# Reading a nanobody interface with peptide deformylase

The target is bacterial peptide deformylase: MPEEKILKIETGAENPILRKKCENIRKITPGIKKLIREMVKISLKKGIGLAANQIGKSLRLFVVTLPIGKEYYINTFINPEIIKTAREQIIDKEGCLSLPNFTAGIKRFNDLTLKYLDENERDKNLEASGLLARVIQHEMDHLNGILICDKQI

The starting nanobody, numbered sequentially along its chain, is: ELQLVESGGGLVQAGGSLTVSCAASGFRIRVYVMGWSRQAPGKERELVAGIYSLNLTSYADTVKGRFTISRDNAKNTLYLQMNSLKPEDTAMYYCARFMYGMPPEEEVDYWGQGTQVTVSG

In silico complex, binder last:
Amino acid sequence: MPEEKILKIETGAENPILRKKCENIRKITPGIKKLIREMVKISLKKGIGLAANQIGKSLRLFVVTLPIGKEYYINTFINPEIIKTAREQIIDKEGCLSLPNFTAGIKRFNDLTLKYLDENERDKNLEASGLLARVIQHEMDHLNGILICDKQI
Amino acid sequence: ELQLVESGGGLVQAGGSLTVSCAASGFRIRVYVMGWSRQAPGKERELVAGIYSLNLTSYADTVKGRFTISRDNAKNTLYLQMNSLKPEDTAMYYCARFMYGMPPEEEVDYWGQGTQVTVSG
């Protein structure tokens, strides 16, 4: 059976694709849904989250694939916006698929509220805490051209 | 100053119920993946329940439907409600905090001292 083409991970702190501010998705086309499926596959294999610009698509879109025992929490965030954060922050270790062999202590808010569209164009709010909140903030930074090397402590 | 202190263990008849709890200090359980593991005499420690982001939970097949993990963030306390107990549930029960970062490391970074649960009959 032919394998699906695997999109290449964009790397490097000076890579202009990673530094460009991503654009909102105006219409969720079959092509966007295919892209989401590809991003979920990559994220399941290589990480716990992936932003579209990490695979060369300057779109405000990311996915999360967090392990829950033997299963996964999988969700897709289109045109996401953090609308509230709690005051408390924690420094914890972060790596990035786009910065191979790099890890750093990164300060993130413990809690946030995220507004987004799902892949069926439905408006959603999510209250996230802990690791999920950290992953969301990491992926939001990607969409704004910000990398963890910019926030290293 | 980081501590996990289990309590609530004891002797219970088969078919009975018991709740064990784990008081945490030095960190907030809300922000970590937390779990319960158990170790029966002569056996390896096994994870029986976990609680994750969004209060999503996981259970070992041997306890699914009988055990319920929960937490009280205001008291910074993790719970395991055990119903329909069987003699094979006899074990030392340990509270665990998982080592979670990006990328995730699926290892426990801190164990409590444990509380003994003994199921007779």

All structures and outcomes here come from computation, not experiment.

## Mutant 1: Val31 to Asp

The binder's Val31, in CDR1, rests against target Ile90 and Asn110. Following its change to Asp, the complex shows greatly impaired predicted binding. No reliable pose emerges, possibly because a charged group is costly to bury where valine sat.

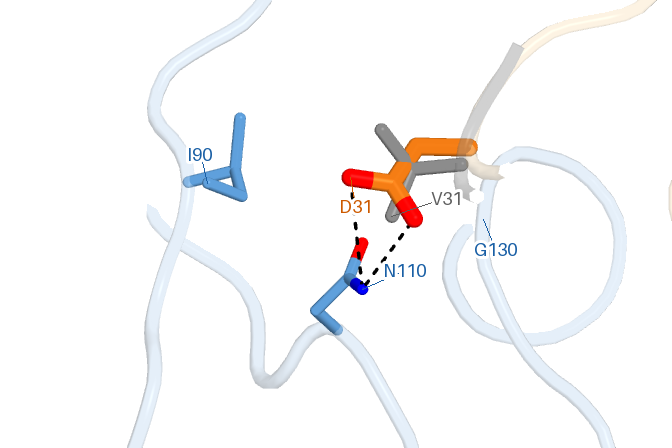
Val31 to Asp near target Ile90, Asn110 and Gly130, with the old side chain gray, the new one orange and target residues blue. Dashes in these pictures mark polar contacts in a single prediction; some don't hold up in repeat predictions, and the text doesn't count them.

## Mutant 2: Met99 to Arg, Pro103 to Arg

Neither original CDR3 residue touches the target consistently. This variant sharply reduces predicted binding relative to the current lead, still the starting design. Its placement is uncertain, and the contacts do not explain the loss.

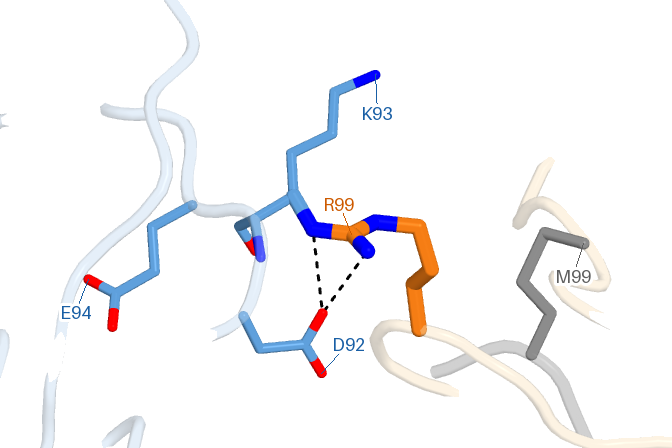
Met99 to Arg near target Asp92, Lys93 and Glu94.

## Mutant 3: Ser53 to Gly

Ser53, in CDR2, lies against target Leu132. Due to this edit, the modelled interaction is severely undermined. No dependable pose remains; glycine may both remove a small contact and loosen the loop.

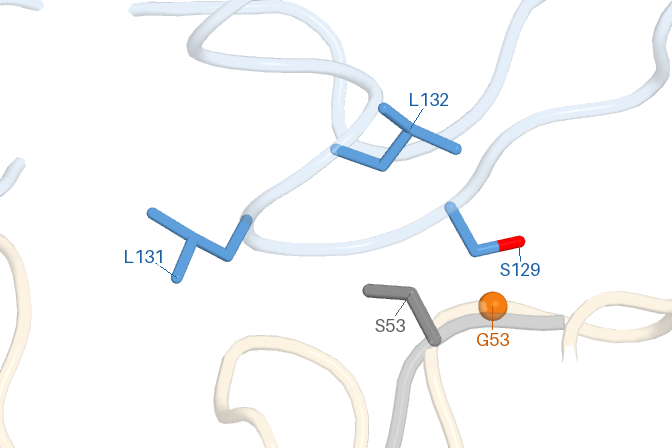
Ser53 to Gly near target Ser129, Leu131 and Leu132.

## Mutant 4: Glu106 to Pro

Glu106, in CDR3, only grazes target Pro67. Following the edit, predicted binding is much weaker, with no convincing pose. So faint a contact hardly explains this, though proline may restrict this version of the loop unfavorably.

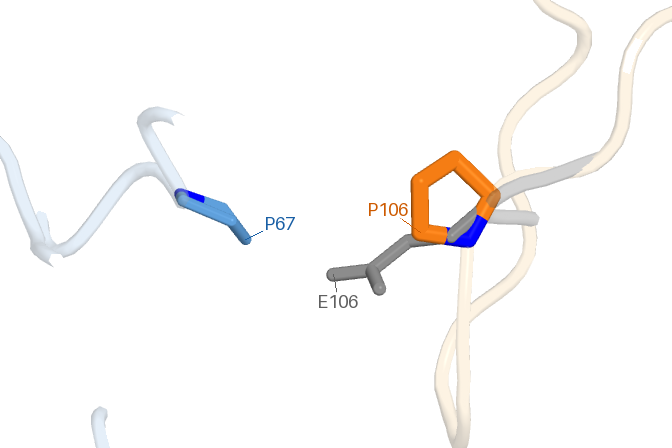
Glu106 to Pro, overlaid on the earlier pose, near target Pro67.

## Mutant 5: Val31 to Leu, Tyr52 to Phe, Met102 to Val, Pro103 to Ala

Binder Val31 meets target Ile90 and Asn110, while CDR2's Tyr52 touches target Ile68 and hydrogen-bonds to the Gly69 backbone. In CDR3, Pro103 has no steady partner, but Met102 nestles among target Ile48, Glu94, Arg134, Val135 and His138, with backbone hydrogen bonds to Lys93 and Gly95.

The variant greatly reduces expected binding. The pose shifts: Leu31 and Phe52 find new partners, but Val102 only skims the pocket. Valine is probably too short to fill it, although four simultaneous edits prevent assigning blame.

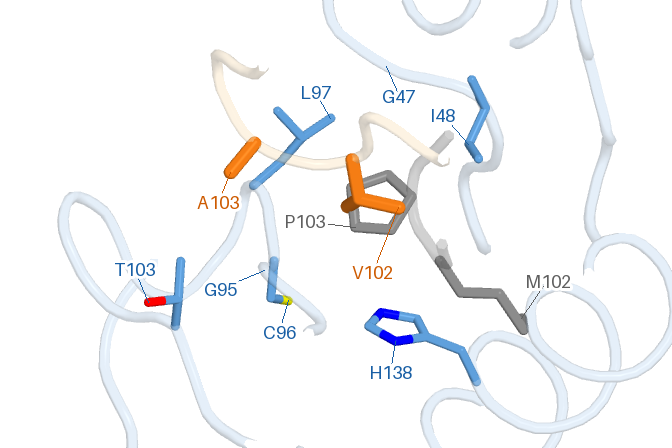
Met102 to Val and Pro103 to Ala near target Gly47, Ile48, Gly95 and His138, with the old binder overlaid on the new pose.

## Mutant 6: Arg28 to Pro, Met99 to Arg, Tyr100 to Leu, Pro103 to Arg

CDR1's Arg28 forms a salt bridge with target Glu88. In CDR3, Tyr100 leans on target Leu131, while Met99 and Pro103 lack steady contacts. Due to these edits, the predicted interaction is reinforced, and this becomes the current lead.

Leu100 reaches target Ile90, Asp92, Gly130 and Leu131, perhaps offsetting the loss of the salt bridge and of Met102's hydrogen bond to target Gly95. Both arginines from mutant 2 are present and make little contact, so their effect apparently depends on context.

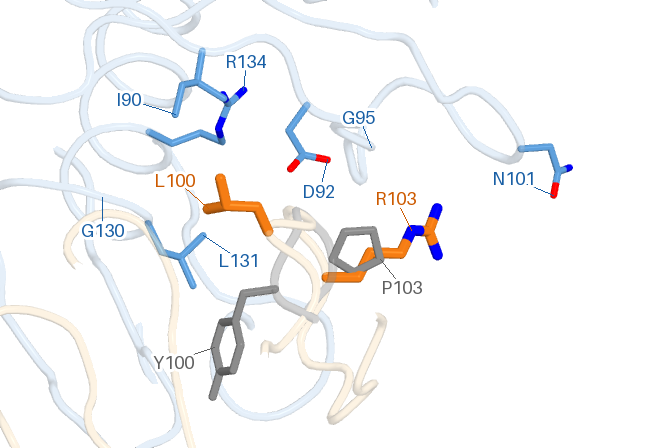
Tyr100 to Leu and Pro103 to Arg near target Ile90, Asp92, Gly130 and Leu131.

## Mutant 7: Ser58 to Gln

CDR2's Ser58 sits against target Ile68. Following the edit, the complex shows severely impaired computed binding. There is no trustworthy pose, and the longer polar side chain may fit poorly beside this hydrophobic residue.

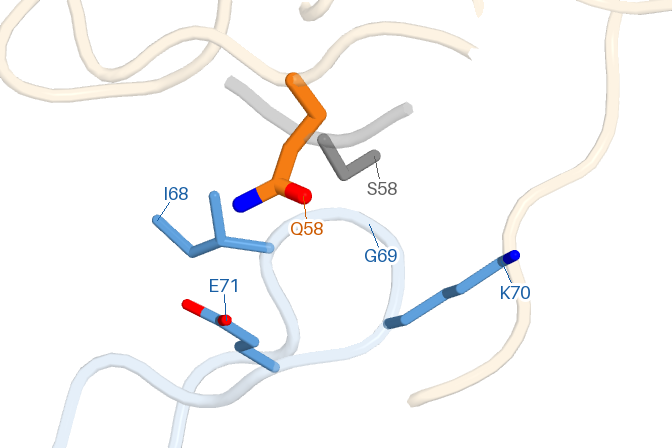
Ser58 to Gln near target Ile68, Gly69, Lys70 and Glu71.

## Mutant 8: Arg99 to Tyr, Glu106 to Pro

Neither CDR3 residue has a lasting target contact in the current lead. The variant improves predicted binding, and both edits are carried forward.

Tyr99 brushes target Asp92 and Lys93, while Pro106 has no steady partner, so contacts explain little. The proline that hurt in mutant 4 is accommodated here, perhaps because the surrounding loop has changed.

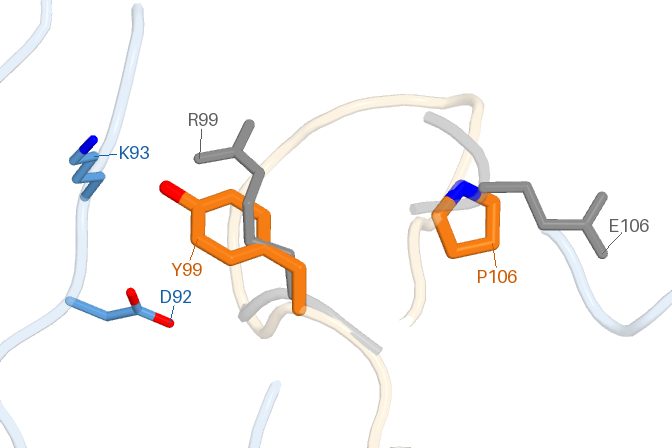
Arg99 to Tyr and Glu106 to Pro, with target Asp92 and Lys93.

## Mutant 9: Pro28 to Asn, Tyr52 to Arg, Leu56 to Ile, Gly101 to Ser

In CDR2, Tyr52 engages target Ile68 and Gly69, and Leu56 covers target Ile68 and Tyr73. Binder Pro28 and Gly101 make only glancing contacts. Due to these edits, the modelled interaction is badly undermined, leaving no clear pose. Disrupted packing around target Ile68 is plausible, but no edit is isolated.

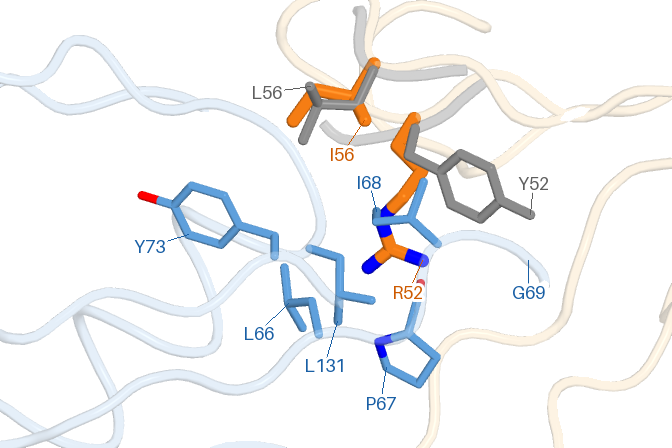
Tyr52 to Arg and Leu56 to Ile, overlaid on the earlier pose, near target Ile68, Gly69 and Tyr73.

## Mutant 10: Tyr52 to Ser, Met102 to Arg

Binder Tyr52 holds target Ile68 and Gly69, and Met102 occupies its pocket. Following both edits, expected binding falls steeply and the pose is unresolved. Serine gives up aromatic packing, while arginine would bring positive charge near target Arg134; either could be responsible.

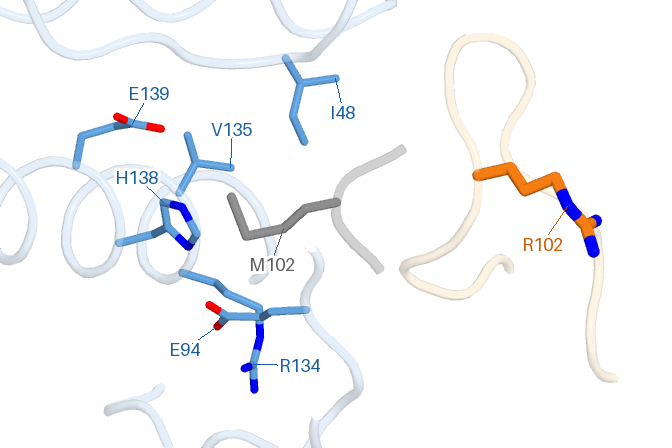
Met102 to Arg, overlaid on the earlier pose, among target Ile48, Glu94, Arg134, Val135 and His138.

## Mutant 11: Ser58 to Gly, Tyr99 to Thr, Leu100 to Ile, Met102 to Phe

Binder Ser58 touches target Ile68, Tyr99 grazes target Asp92 and Lys93, Leu100 meets target Asp92 and Leu131, and Met102 fills the pocket. Relative to the current lead, this variant greatly reduces predicted binding.

Yet Phe102 keeps the pocket contacts, Thr99 hydrogen-bonds to target Asp92, and Ile100 meets target Ile48 and Leu131. Gly58 loses most of its packing, and the rigid ring may fit less comfortably than methionine, but the cause remains unclear.

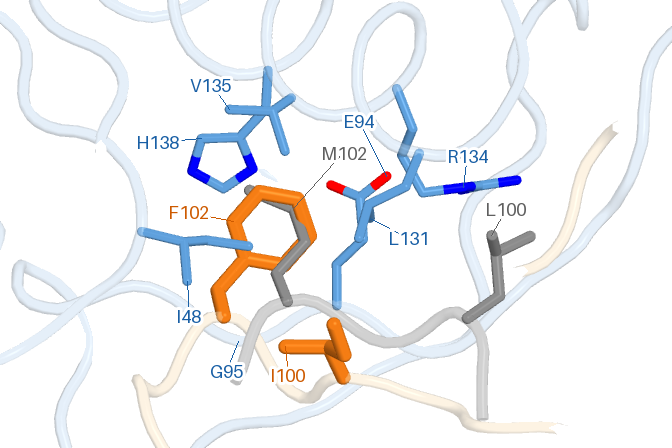
Met102 to Phe and Leu100 to Ile near target Ile48, Leu131, Val135 and His138.

## Mutant 12: Thr57 to Tyr, Ser58 to Met

Both CDR2 residues border target Ile68, Thr57 only lightly. Due to the pair of edits, the computed interaction is strongly undermined, with no settled pose. Alongside mutant 7, this suggests limited room at position 58, though Tyr57 may contribute.

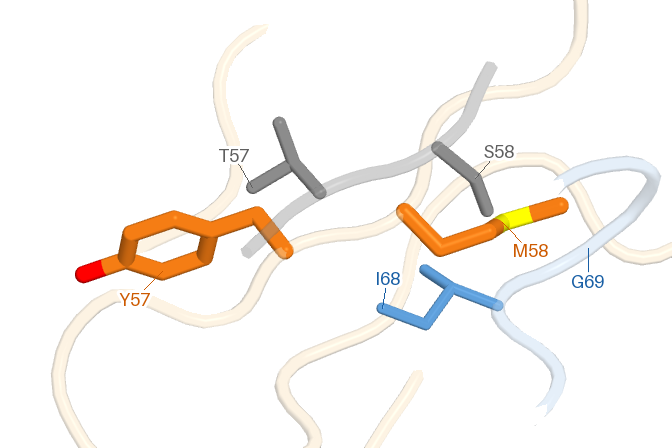
Ser58 to Met and Thr57 to Tyr near target Ile68 and Gly69.

## Mutant 13: Val31 to Lys, Tyr99 to Phe

Binder Val31 now rests on target Asn110 and Gly130, while Tyr99 skims target Asp92 and Lys93. Following these edits, predicted binding is greatly impaired and no reliable pose appears. Charge at position 31 is again a suspect, although the lost tyrosine hydroxyl could also matter.

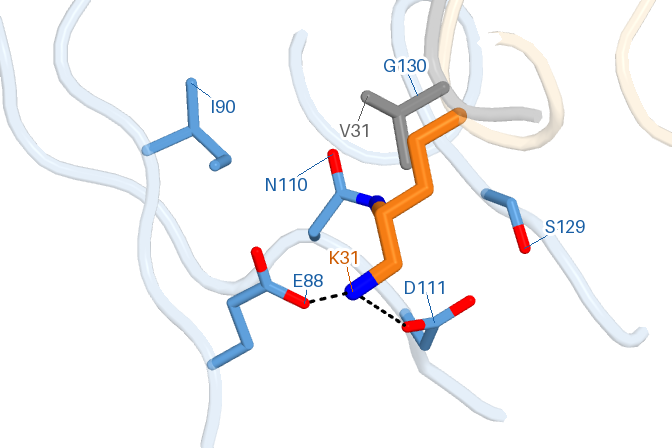
Val31 to Lys near target Ile90, Asn110, Asp111 and Gly130.

## Mutant 14: Leu100 to Tyr

CDR3's Leu100 contacts target Asp92 and Leu131. This variant greatly improves predicted binding and becomes the current lead.

The restored tyrosine spans target Ile48, Pro67 and Leu131, a hydrophobic surface suited to a broad ring. Binder Gly101 gains a backbone hydrogen bond with target Gly95, which Met102 now also touches, and binder Pro104 reaches target Lys46. The ring probably helps seat the whole loop, which cautions against crediting leucine for mutant 6.

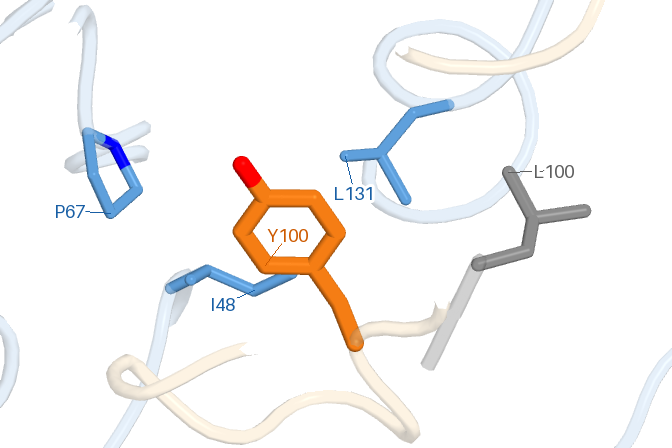
Leu100 to Tyr near target Ile48, Pro67 and Leu131, with the old binder overlaid on the new pose.

## Mutant 15: Leu54 to Tyr, Gly101 to Gln

CDR2's Leu54 lies against target Tyr73 and Leu132, and Gly101 bonds to target Gly95. Due to these edits, the expected interaction is severely weakened.

Tyr54 instead meets target Asp111 and residues 127 to 129, Gln101 loses the backbone bond, and CDR1 loses packing. The larger side chains seem to displace the loops, at a cost that new hydrogen bonds do not repay.

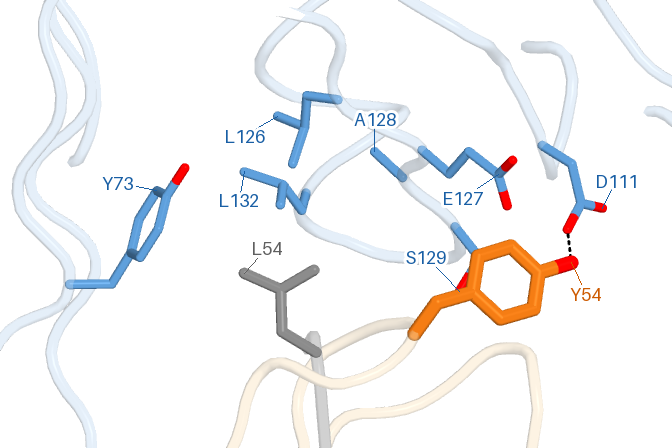
Leu54 to Tyr near target Tyr73, Asp111, Glu127, Ser129 and Leu132.

## Mutant 16: Val31 to Gly, Met102 to Gly

Binder Val31 touches target Asn110 and Gly130, and Met102 fills the pocket. Following removal of both side chains, the complex shows impaired predicted binding.

Gly31 makes only faint contact, and the pocket packing disappears. New hydrogen bonds, from binder Gly102 and Tyr32 to the backbones of target Ile48 and Ile91 respectively, may cushion the loss.

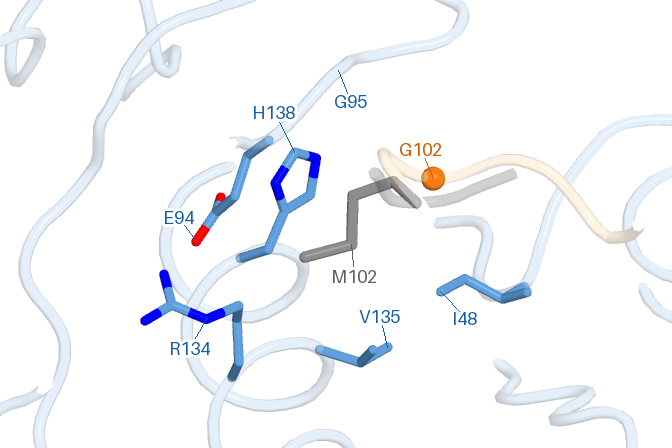
Met102 to Gly among target Ile48, Glu94, Gly95, Arg134, Val135 and His138.

## Mutant 17: Tyr52 to Trp

Binder Tyr52 covers target Pro67 and Ile68 and hydrogen-bonds to the Gly69 backbone. The tryptophan variant sharply reduces modelled binding. Trp52 covers the same stretch but bonds to the target's Pro67 backbone instead, suggesting that tyrosine's size and hydroxyl position matter beyond aromatic character.

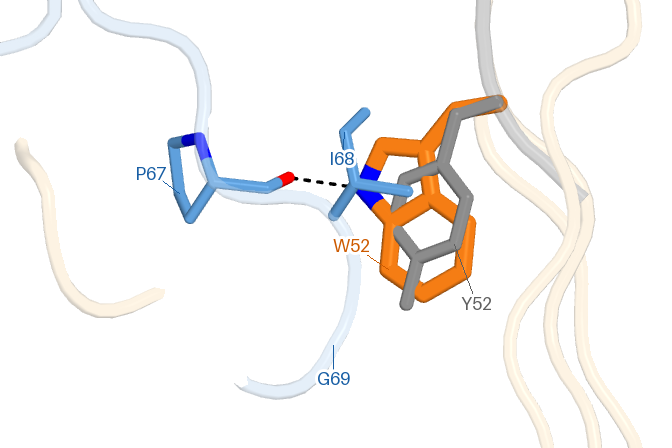
Tyr52 to Trp near target Pro67, Ile68 and Gly69.

## Mutant 18: Arg103 to Lys

CDR3's Arg103 lightly brushes target Gly47 and Ile48. With lysine there, the predicted interaction is essentially undisturbed, and the current lead keeps arginine. Lys103 makes the same faint contacts, as seems reasonable for a peripheral swap that preserves charge.

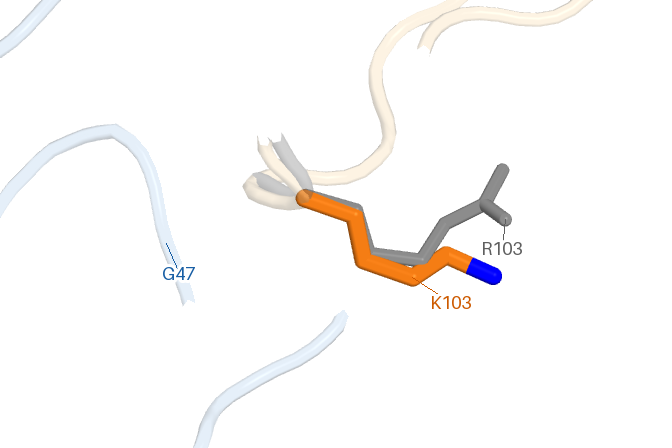
Arg103 to Lys near target Gly47.

## The final design and what the target wants

The best design is mutant 14, predicted to bind far better than the start. Its net edits are Arg28 to Pro, Met99 to Tyr, Pro103 to Arg and Glu106 to Pro.

Its sequence is: ELQLVESGGGLVQAGGSLTVSCAASGFPIRVYVMGWSRQAPGKERELVAGIYSLNLTSYADTVKGRFTISRDNAKNTLYLQMNSLKPEDTAMYYCARFYYGMRPEPEVDYWGQGTQVTVSG

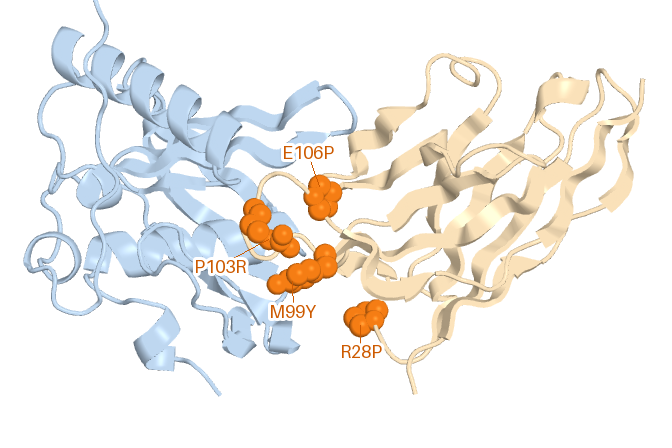
The final complex, with the target pale blue, the binder pale orange and side chains that differ from the start as orange spheres.

In CDR3, the predictions favor Tyr100 across target Ile48, Pro67 and Leu131, Gly101 bonded to the target's Gly95 backbone, and a flexible, hydrophobic Met102 in the pocket beside target Val135 and His138. Positions 101 and 102 change only alongside other edits, so those preferences are less certain.

In CDR2, they favor Tyr52 with its hydrogen bond to target Gly69, small serines at 53 and 58, and probably leucines at 54 and 56 against target Ile68, Tyr73 and Leu132. In CDR1, they favor a compact, uncharged Val31, next to Arg30 and its salt bridge with target Asp111.

The predictions argue against charge at binder position 31, tryptophan at 52, glycine at 53, bulk at 58 and, more tentatively, replacing Met102. Position 103 accepts arginine or lysine, while edits at 99, 103 and 106 are best judged together with the rest of the loop.